Researcher: How does an antibody grip a surface where acidic and basic side chains sit close together among aromatic rings and prolines? That is the problem at this site on a CBS domain-containing protein from Gammaproteobacteria.

The target sequence is: MTRAGLKVRDYLTRSVITVTPETEITRAVSMLIGNDVSGLVVTDGADHVLGILTERDCIRTATQSGYFDELGGPVSDFMSAPAISVSPDDDLVEIAMRFVDSKYRRFPVVENGRLVGIICRRDVLRALLRSPWFAQPGL

The starting antibody Fv is: VH: EVQLQQSGPELVKPGASVKISCKTSGYTSTDYNMYWVKQSLGKSLEWIGGNDPYQGKITYKQFFKGKATLTVDKSSSTAYMELRSLTSEDSAVYYCAREGFRPRRVMAFWGQGTSVTVSS VL: DIVMTQSQKFMSTSVGDRVSVTCKSSQNVYKLLAWYQQKPGQSPKALIYSAKRRLSGVPDHFTGSGSGTDFTLTISNVQSADLAEYFCQQYLGEVMTFGGGTKLEIK

The two are predicted to dock like this:
């Protein structure tokens, strides 16, 4: 049996934490921690996705800059670009496999060139909990 | 010190293929992007494509799709570019280049270049 | 693709002069612009990133400026060692592109 009924649009999160390329990295780190998210979508402020800044990107910065005091700078210096994104019409099972195969914990969801949400590993797990083989009486 | 060592010059016939190697030595990480650049005699730099090993993404400029194939052998720290169906317009110096720590996507380290000559 | 234009193909100058190399992009690239120097017979060398920031080891007589679509590399107190070709490059787009280059000649 196919899982053709499970679409990203039904499990995405529409409230997305975003920054611009000019956002200072220290502010971006504060936003990651303060919002308890593992990544921020970098946009031009008009919902066009330019990249993604992850916790890993920020940690790499700290570990690689130990010889110099050039800490700080714009998000655009450190972000992953271009961002790997997904469509609201994508099959959620295929997205789950992409999470297994990549080190990213979330993907921007883009429709008609514009950011419409984010899909993360937790969203995939939420969909699995609602499936028949995960449902159990009396949890 | 990061150094990129490319394979030697190639003289080939039209229609043939070549595979250029680019070996990284010094302190390196497999997470940095590797880029390839073409420079025909007396002409500008032309970006061919890049390999992002962390995202697992390979990007090509449209013209080079089907012409160039980028691969990496992590065990030997060597990147490769294969060019196929060569014509005289492919005669150029080809560079590999690696992004730096800050910023990403700027080619901070360059190979010495590999001259490819396609003779009729 | 984002087109990068360096309208000045050649520039002649004298030691001690101040020279400006210009670069225009076909669309807003914010400050995601790098400058490269290529001396005769050598590989390119990155000089400037983020439009104005020098890479480590780059002399301070190289100054970058601009944002959006218009960018300038300024070489103050030009030295004979600055004989080279200079290229701009945008790194905003999925496909990165170079300008056509500007050859600096020293009289």
């Amino acid at each position: 049996m196919t899982r053709a009924g499970l679409k990203v649009r039904d499990y995405l999160t529409r409230s997305v934490i975003t920054v611009t390329p000019e956002t200072e990295i220290t502010r971006a780190v504060s936003m990651l921690i303060g919002n308890d998210v593992s990544g921020l979508v970098v946009t031009d402020g008009a919902d066009h996705v330019l990249g993604i800044l992850t916790e890993r990107d920020c940690i790499r910065t700290a570990t690689q800059s130990g010889y110099f005091d050039e800490l700080g700078g714009p998000v655009s210096d450190f972000m992953s670009a271009p961002a790997i994104s997904v469509s609201p019409d994508d099959d959620l099972v295929e997205i789950a496999m992409r999470f297994v195969d990549s080190k990213y914990r979330r993907f921007p969801v883009v429709e008609n060139g514009r950011l419409v949400g984010i899909i993360c590993r937790r969203d995939v797990l939420r969909a699995l909990l609602r499936s028949p083989w995960f449902a159990q009486p009396g949890l | 010190e990061v150094q990129l060592q490319q394979s030697g010059p190639e003289l080939v016939k039209p229609g043939a293929s070549v595979k250029i190697s680019c070996k990284t030595s010094g302190y390196t990480s497999t997470d940095y992007n590797m880029y390839w650049v073409k420079q025909s005699l007396g002409k500008s730099l032309e970006w061919i494509g890049g390999n992002d090993p962390y995202q697992g993404k390979i990007t090509y400029k449209q013209f080079f799709k089907g012409k160039a194939t980028l691969t990496v052998d992590k065990s030997s720290s060597t990147a490769y570019m294969e060019l196929r169906s060569l014509t005289s317009e492919d005669s150029a110096v080809y560079y590999c280049a690696r992004e730096g720590f800050r910023p990403r996507r700027v080619m901070a380290f360059w190979g010495q270049g590999t001259s490819v000559t396609v003779s009729s | 693709d984002i087109v990068m234009t360096q309208s000045q193909k050649f520039m002649s100058t004298s030691v001690g002069d101040r020279v400006s190399v210009t670069c225009k992009s076909s669309q807003n690239v914010y400050k995601l612009l790098a400058w490269y120097q290529q001396k005769p017979g050598q590989s390119p060398k990155a000089l400037i990133y983020s439009a104005k920031r020098r890479l480590s080891g780059v002399p301070d007589h190289f100054t970058g400026s601009g944002s959006g679509t218009d960018f300038t590399l300024t070489i103050s107190n030009v030295q004979s060692a600055d004989l080279a070709e200079y290229f701009c490059q945008q790194y905003l787009g999925e496909v990165m592109t170079f300008g056509g280059g500007t050859k600096l000649e020293i009289k």

Modeller: The structures and outcomes here are all computed, from predicted complexes judged at their interface, and none is measured. H: and L: mark the binder's heavy and light chains, each numbered sequentially, and target residues have no prefix. At the start, CDR-H3 meets D57, R60 and D77, CDR-H2 lies against K103 and Y104, and the light chain reaches S76. Each step is compared with the parent, the best design so far.

Researcher: H:Y27 in CDR-H1 only grazes Q64. With H:Y27->H, would the binder hold the target more firmly?

Modeller: No, the predicted hold is about as firm as before, so the parent stays. Histidine also just brushes Q64, which suggests a peripheral position.

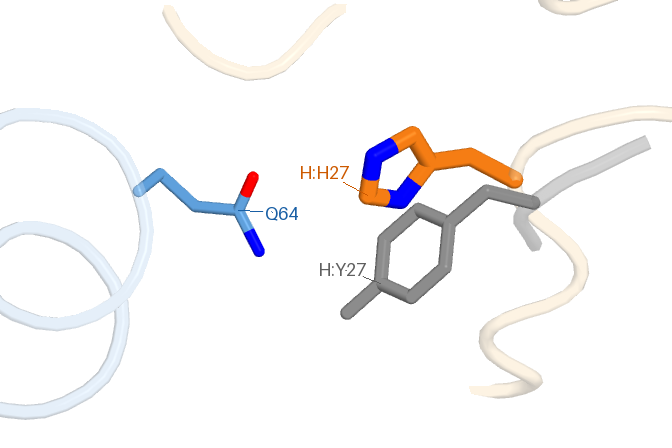
H:Y27->H beside Q64, with the old side chain gray, the new one orange and target residues blue. Only one of the repeated predictions is pictured each time, with dashes for its possible hydrogen bonds; only those that persist from model to model count as bonds in the text.

Researcher: H:R104 in CDR-H3 forms a salt bridge with D57 and hydrogen bonds with S80 and the D77 backbone, close to the positive R60. L:S50 in CDR-L2 skims P74 and D77. Do H:R104->F and L:S50->G leave the target more firmly bound?

Modeller: No, far less firmly in the prediction, with no reliable pose. Losing arginine's polar bonds is a plausible cause, but the replacements cannot be separated.

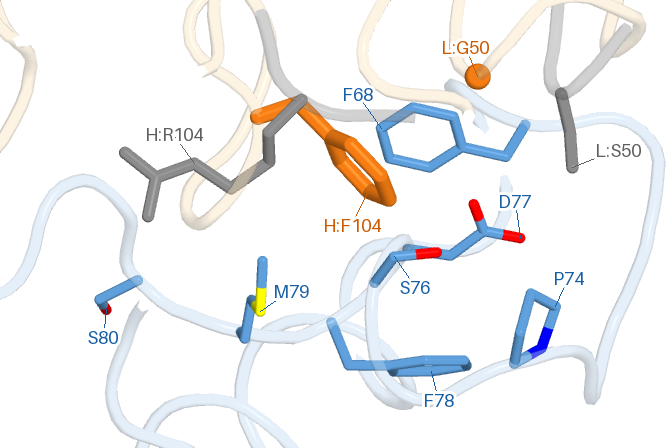
H:R104->F and L:S50->G with nearby target residues including P74, D77, F78 and S80.

Researcher: Take L:S50->D alone, at that same serine by P74 and D77. Is it a stronger binder, a weaker one, or no change?

Modeller: A weaker binder is predicted, and its placement is uncertain. The new carboxylate probably repels D77.

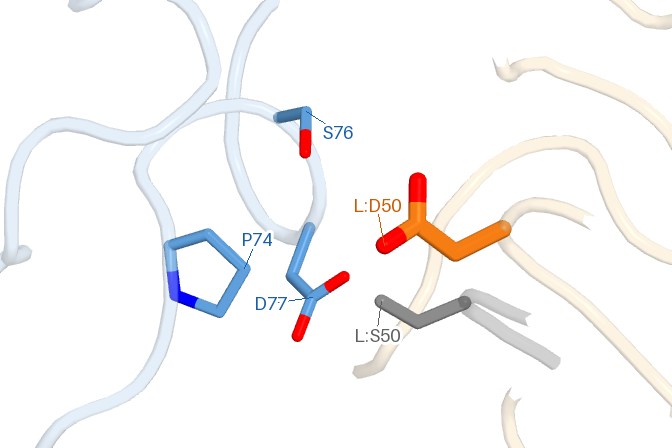
L:S50->D near P74, S76 and D77.

Researcher: H:D31 in CDR-H1 forms a salt bridge with R56. H:Q55 in CDR-H2 rests on I84 and Y104, hydrogen-bonding to the latter. Classify binding after H:D31->Y and H:Q55->E as increased, decreased or unchanged.

Modeller: Essentially unchanged in the model, so neither is kept. H:Y31 lies against R60 and H:E55 against K103, while H:Y54 gains a backbone hydrogen bond with K103. These contacts may offset those lost.

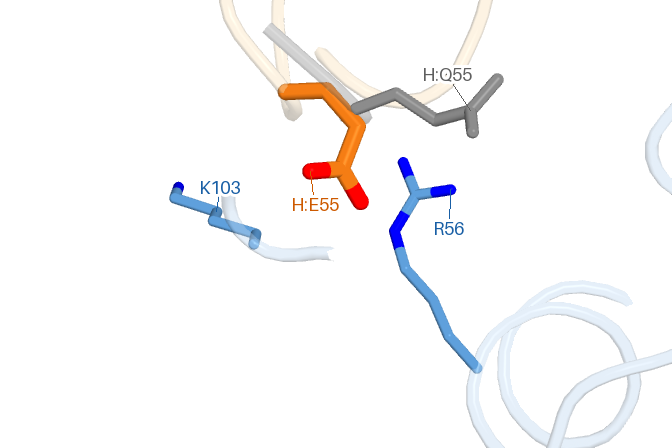
H:Q55->E near R56 and K103, with the old binder laid onto the new pose.

Researcher: L:L32 in CDR-L1 sits against S76. After L:L32->K, does binding go down?

Modeller: Yes, predicted binding falls steeply, and no dependable pose emerges. A long, charged side chain may be hard to accommodate beside S76.

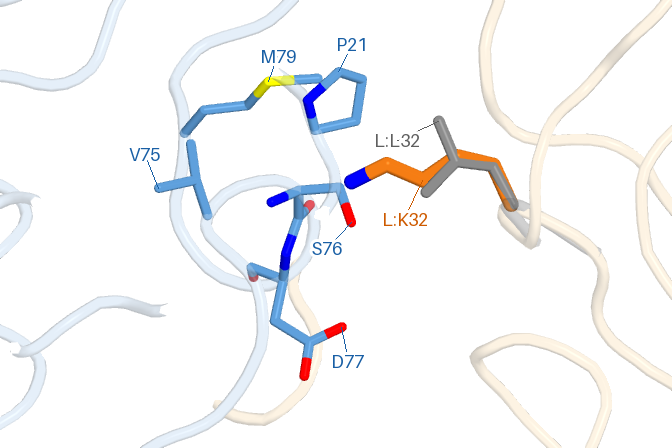
L:L32->K near S76, D77 and M79, with the variant laid onto the parent's pose.

Researcher: If that leucine against S76 were changed by L:L32->A instead, would the hold be firmer?

Modeller: Yes, it is predicted to be firmer, and this becomes the parent. Alanine scarcely reaches S76. H:K57 gains contact with P82 and a hydrogen bond to the A83 backbone, although H:R102 loses its salt bridge with D77. The smaller side chain may let the whole Fv settle differently.

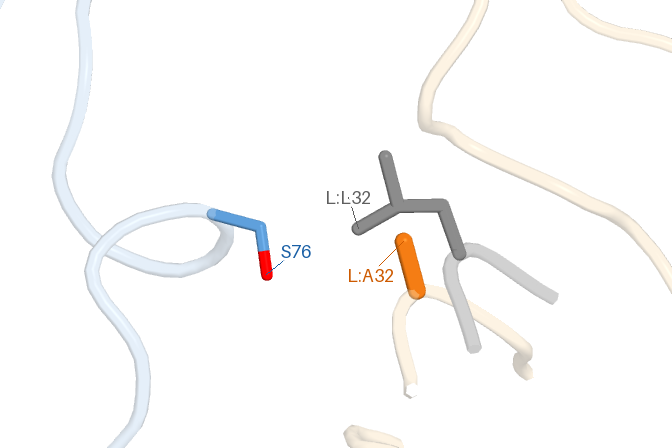
L:L32->A beside S76.

Researcher: In this parent, L:S50 hydrogen-bonds to D77. Does L:S50->H leave the target more firmly bound?

Modeller: No, modelled binding is far weaker, with no trustworthy pose. Together with the aspartate result, this suggests that the space beside D77 suits a small, neutral hydrogen-bond donor.

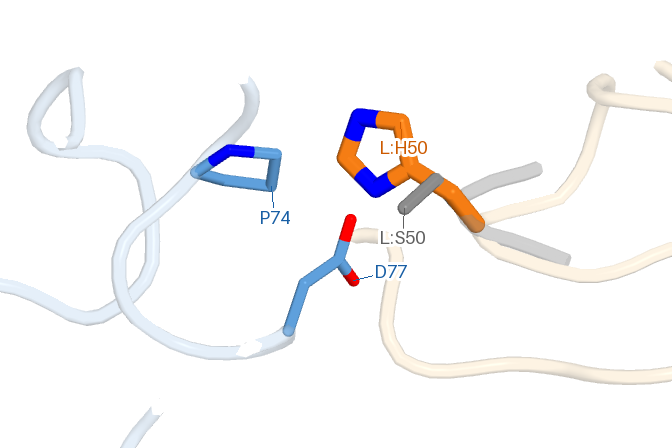
L:S50->H near P74 and D77.

Researcher: H:K57 in CDR-H2 touches P82 and I84 and bonds to the A83 backbone. L:L55 in CDR-L2 has no stable target contact. Where do H:K57->Y and L:L55->F fall: stronger, weaker or no change?

Modeller: Stronger, by prediction, and both carry forward. H:Y57 lies on P82 and I84 and hydrogen-bonds to the P82 backbone, while H:R105 gains a bond to the A81 backbone. A ring plausibly suits this nonpolar patch. L:F55 still has no stable contact, but could contribute indirectly.

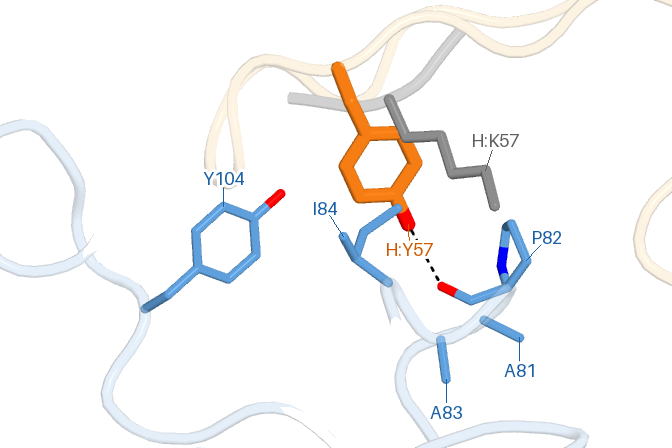
H:K57->Y beside P82, A83 and I84.

Researcher: H:D31 pairs with R56, and H:P103 in CDR-H3 rests on D77. With H:D31->Q and H:P103->N, is binding increased, decreased or unchanged?

Modeller: Decreased in the prediction. H:N103 hydrogen-bonds to D77, but H:Q31 only grazes R56 and R60, and H:R102 loses contact with F78. The cost could come from the missing salt bridge, the loss of proline's rigidity, or both.

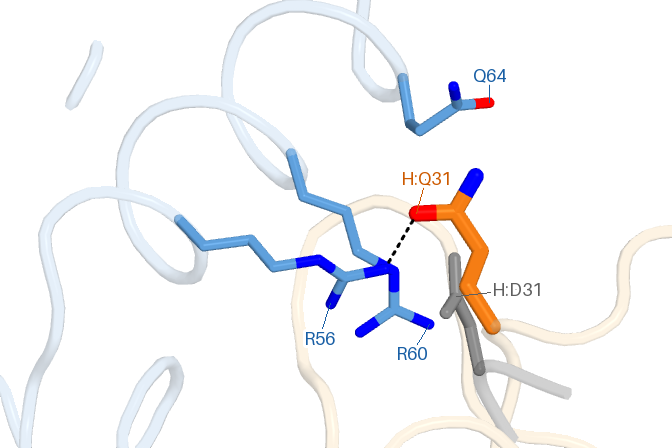
H:D31->Q near R56, R60 and Q64.

Researcher: H:Q55 now touches Y104 and makes a backbone hydrogen bond with it. L:M96 in CDR-L3 has no lasting target contact. After H:Q55->Y and L:M96->L, does binding drop?

Modeller: No, predicted binding rises instead, and both enter the parent. H:Y55 lies against K103 and Y104, where its ring may suit the lysine's hydrocarbon stem and the neighboring aromatic. L:L96 makes no lasting contact either, and its share of the gain is unknown.

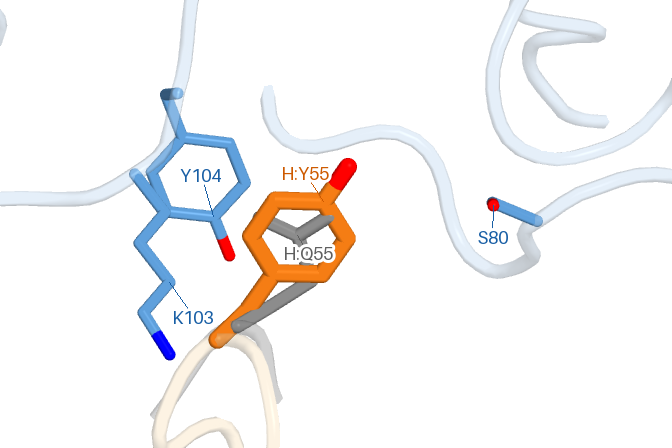
H:Q55->Y near S80, K103 and Y104.

Researcher: H:T30 in CDR-H1 has no consistent target contact, and H:E99 in CDR-H3 just reaches R60. Would H:T30->I with H:E99->R give a firmer hold?

Modeller: No, the expected hold is less firm. H:I30 finds no partner, H:R99 puts positive charge near R60, and H:D31 loses its bonds to R56 and R60. Repulsion is a likely contributor, though this pair does not isolate it.

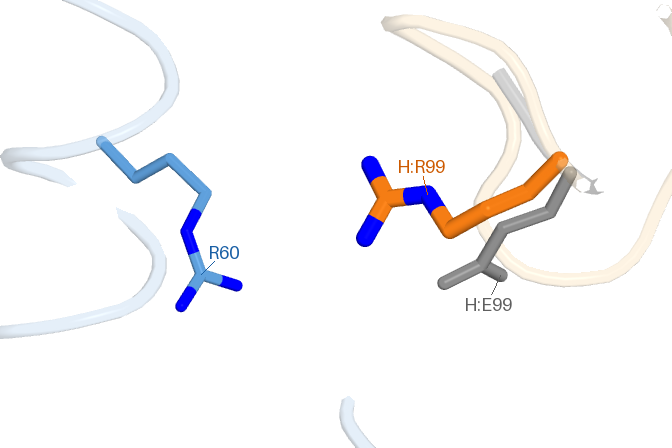
H:E99->R beside R60.

Researcher: H:Y54 in CDR-H2 lies against R56 and K103. Does H:Y54->K bind more firmly than the parent?

Modeller: No, less firmly in the model. Lysine still touches R56 but loses K103. It probably suffers from bringing a positive charge to a basic patch where the neutral ring fits.

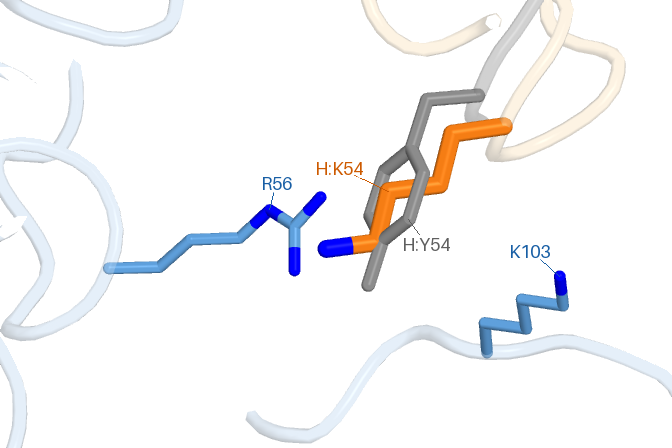
H:Y54->K near R56 and K103.

Researcher: H:F101 in CDR-H3 rests on Q64 and F68, and L:A32 grazes S76. Do H:F101->L and L:A32->L make a stronger binder, a weaker one, or neither?

Modeller: A weaker one, as computed. H:L101 touches T61 and Q64 but not F68, L:L32 skims S76 and M79, and H:Y57 loses P82. Undoing the earlier alanine replacement may explain the drop, so the ring's own value remains uncertain.

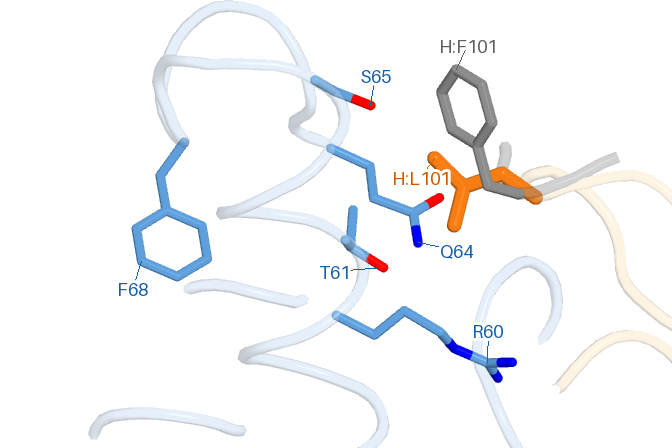
H:F101->L near T61, Q64 and F68.

Researcher: Return to H:Y54, against R56 and K103, and H:E99, at the edge of R60. How would you classify binding with H:Y54->K and H:E99->Q together?

Modeller: Greatly decreased in the prediction. H:K54 sits near both R56 and R60, and H:Q99 has no stable contact. The drop exceeds that for lysine alone, suggesting that removing a nearby acid worsens the charge mismatch.

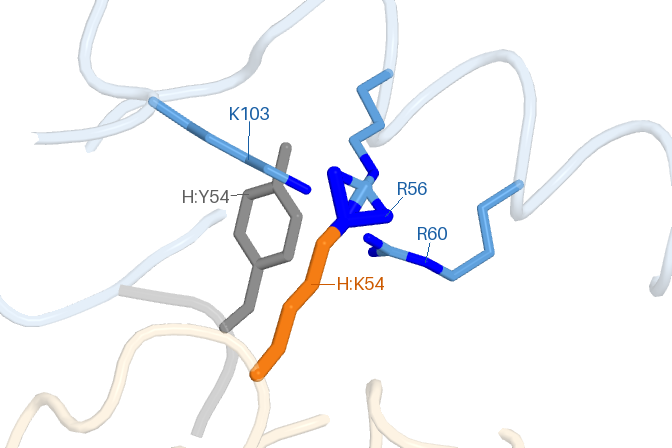
H:Y54->K near R56, R60 and K103.

Researcher: H:R104 bonds to D57, S80 and the D77 backbone, and lies against R60 and F78. L:L92 in CDR-L3 touches P21. After H:R104->E and L:L92->W, does binding go down?

Modeller: Yes, predicted binding falls sharply, leaving no reliable pose. Glutamate may repel D57, and the bulky tryptophan could also interfere.

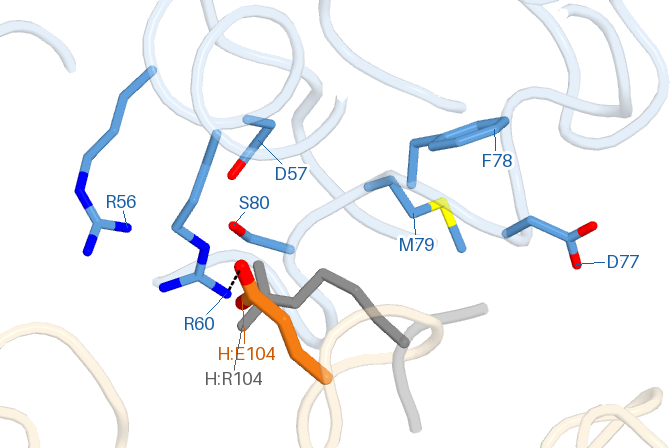
H:R104->E near D57, R60, D77, F78 and S80.

Researcher: H:G56 in CDR-H2 has no persistent target contact. Would H:G56->D tighten the hold?

Modeller: No, the modelled hold is about the same, and the parent stays. Aspartate also finds no partner, which probably explains the tolerance.

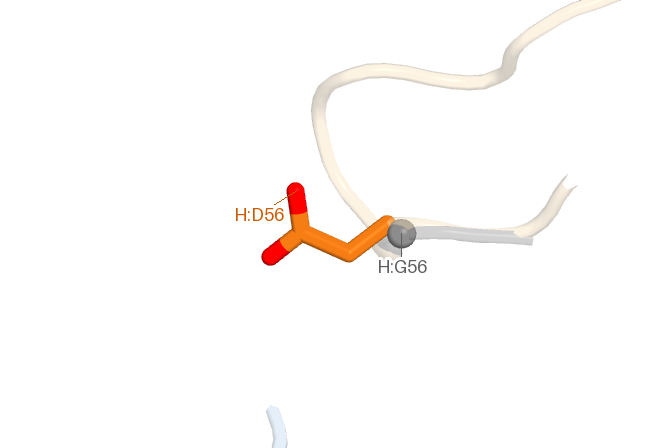
H:G56->D, with no target residue close enough to draw.

Researcher: H:Y32 in CDR-H1 brushes R60, and H:R105 in CDR-H3 rests on A81. Do H:Y32->R and H:R105->L leave the target more firmly bound?

Modeller: No, less firmly by prediction. H:R32 has no stable contact, H:L105 still touches A81, and H:D31 trades its backbone bond to R60 for a salt bridge. These contacts do not clearly explain the loss.

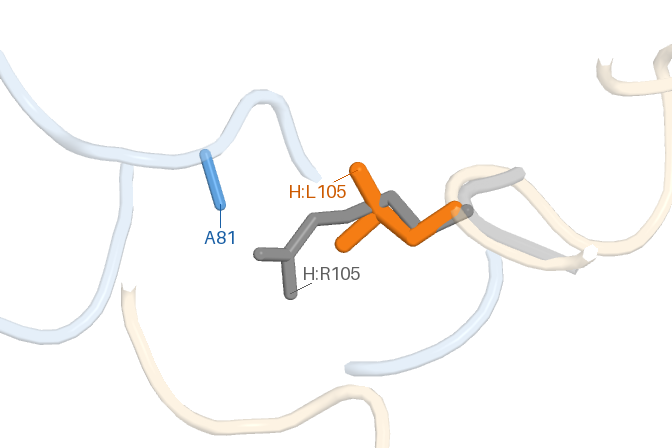
H:R105->L beside A81.

Researcher: Which design is best overall?

Modeller: The one carrying L:L32->A, H:K57->Y, L:L55->F, H:Q55->Y and L:M96->L. It is predicted to bind far better than the start, with a confidently modelled interface.

Its sequence is: VH: EVQLQQSGPELVKPGASVKISCKTSGYTSTDYNMYWVKQSLGKSLEWIGGNDPYYGYITYKQFFKGKATLTVDKSSSTAYMELRSLTSEDSAVYYCAREGFRPRRVMAFWGQGTSVTVSS VL: DIVMTQSQKFMSTSVGDRVSVTCKSSQNVYKALAWYQQKPGQSPKALIYSAKRRFSGVPDHFTGSGSGTDFTLTISNVQSADLAEYFCQQYLGEVLTFGGGTKLEIK

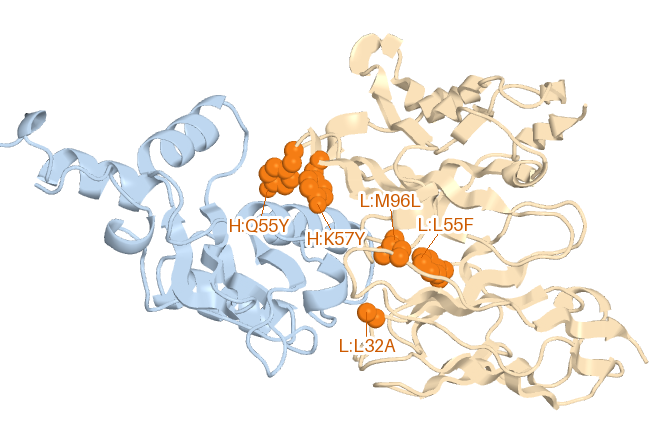
The whole final complex, with the target pale blue, the binder pale orange and side chains that differ from the start as orange spheres.

Researcher: What does this target want from a binder?

Modeller: The predictions favor tyrosines across CDR-H2: H:Y54 against R56 and K103, H:Y55 against K103 and Y104, and H:Y57 on P82 and I84. The last two each arrive with a light-chain replacement, so their individual benefit is inferred.

They also favor keeping CDR-H3, with aromatic H:F101 on Q64 and F68, H:R102 bonding to the E70 and G72 backbones, H:P103 on D77 and positive H:R104 paired with D57, though the evidence here comes from paired replacements. Acidic H:D31 complements R56, but one variant loses it without net cost.

In the light chain, the models prefer small side chains near S76 and D77: alanine at L:32 and serine at L:50. L:S50 and L:Y91 hydrogen-bond to D77, while L:R53 pairs with E70.

The predictions argue against extra positive charge facing R56 and R60, acid or bulk at L:50, long side chains at L:32, and giving up the arginine that reaches D57.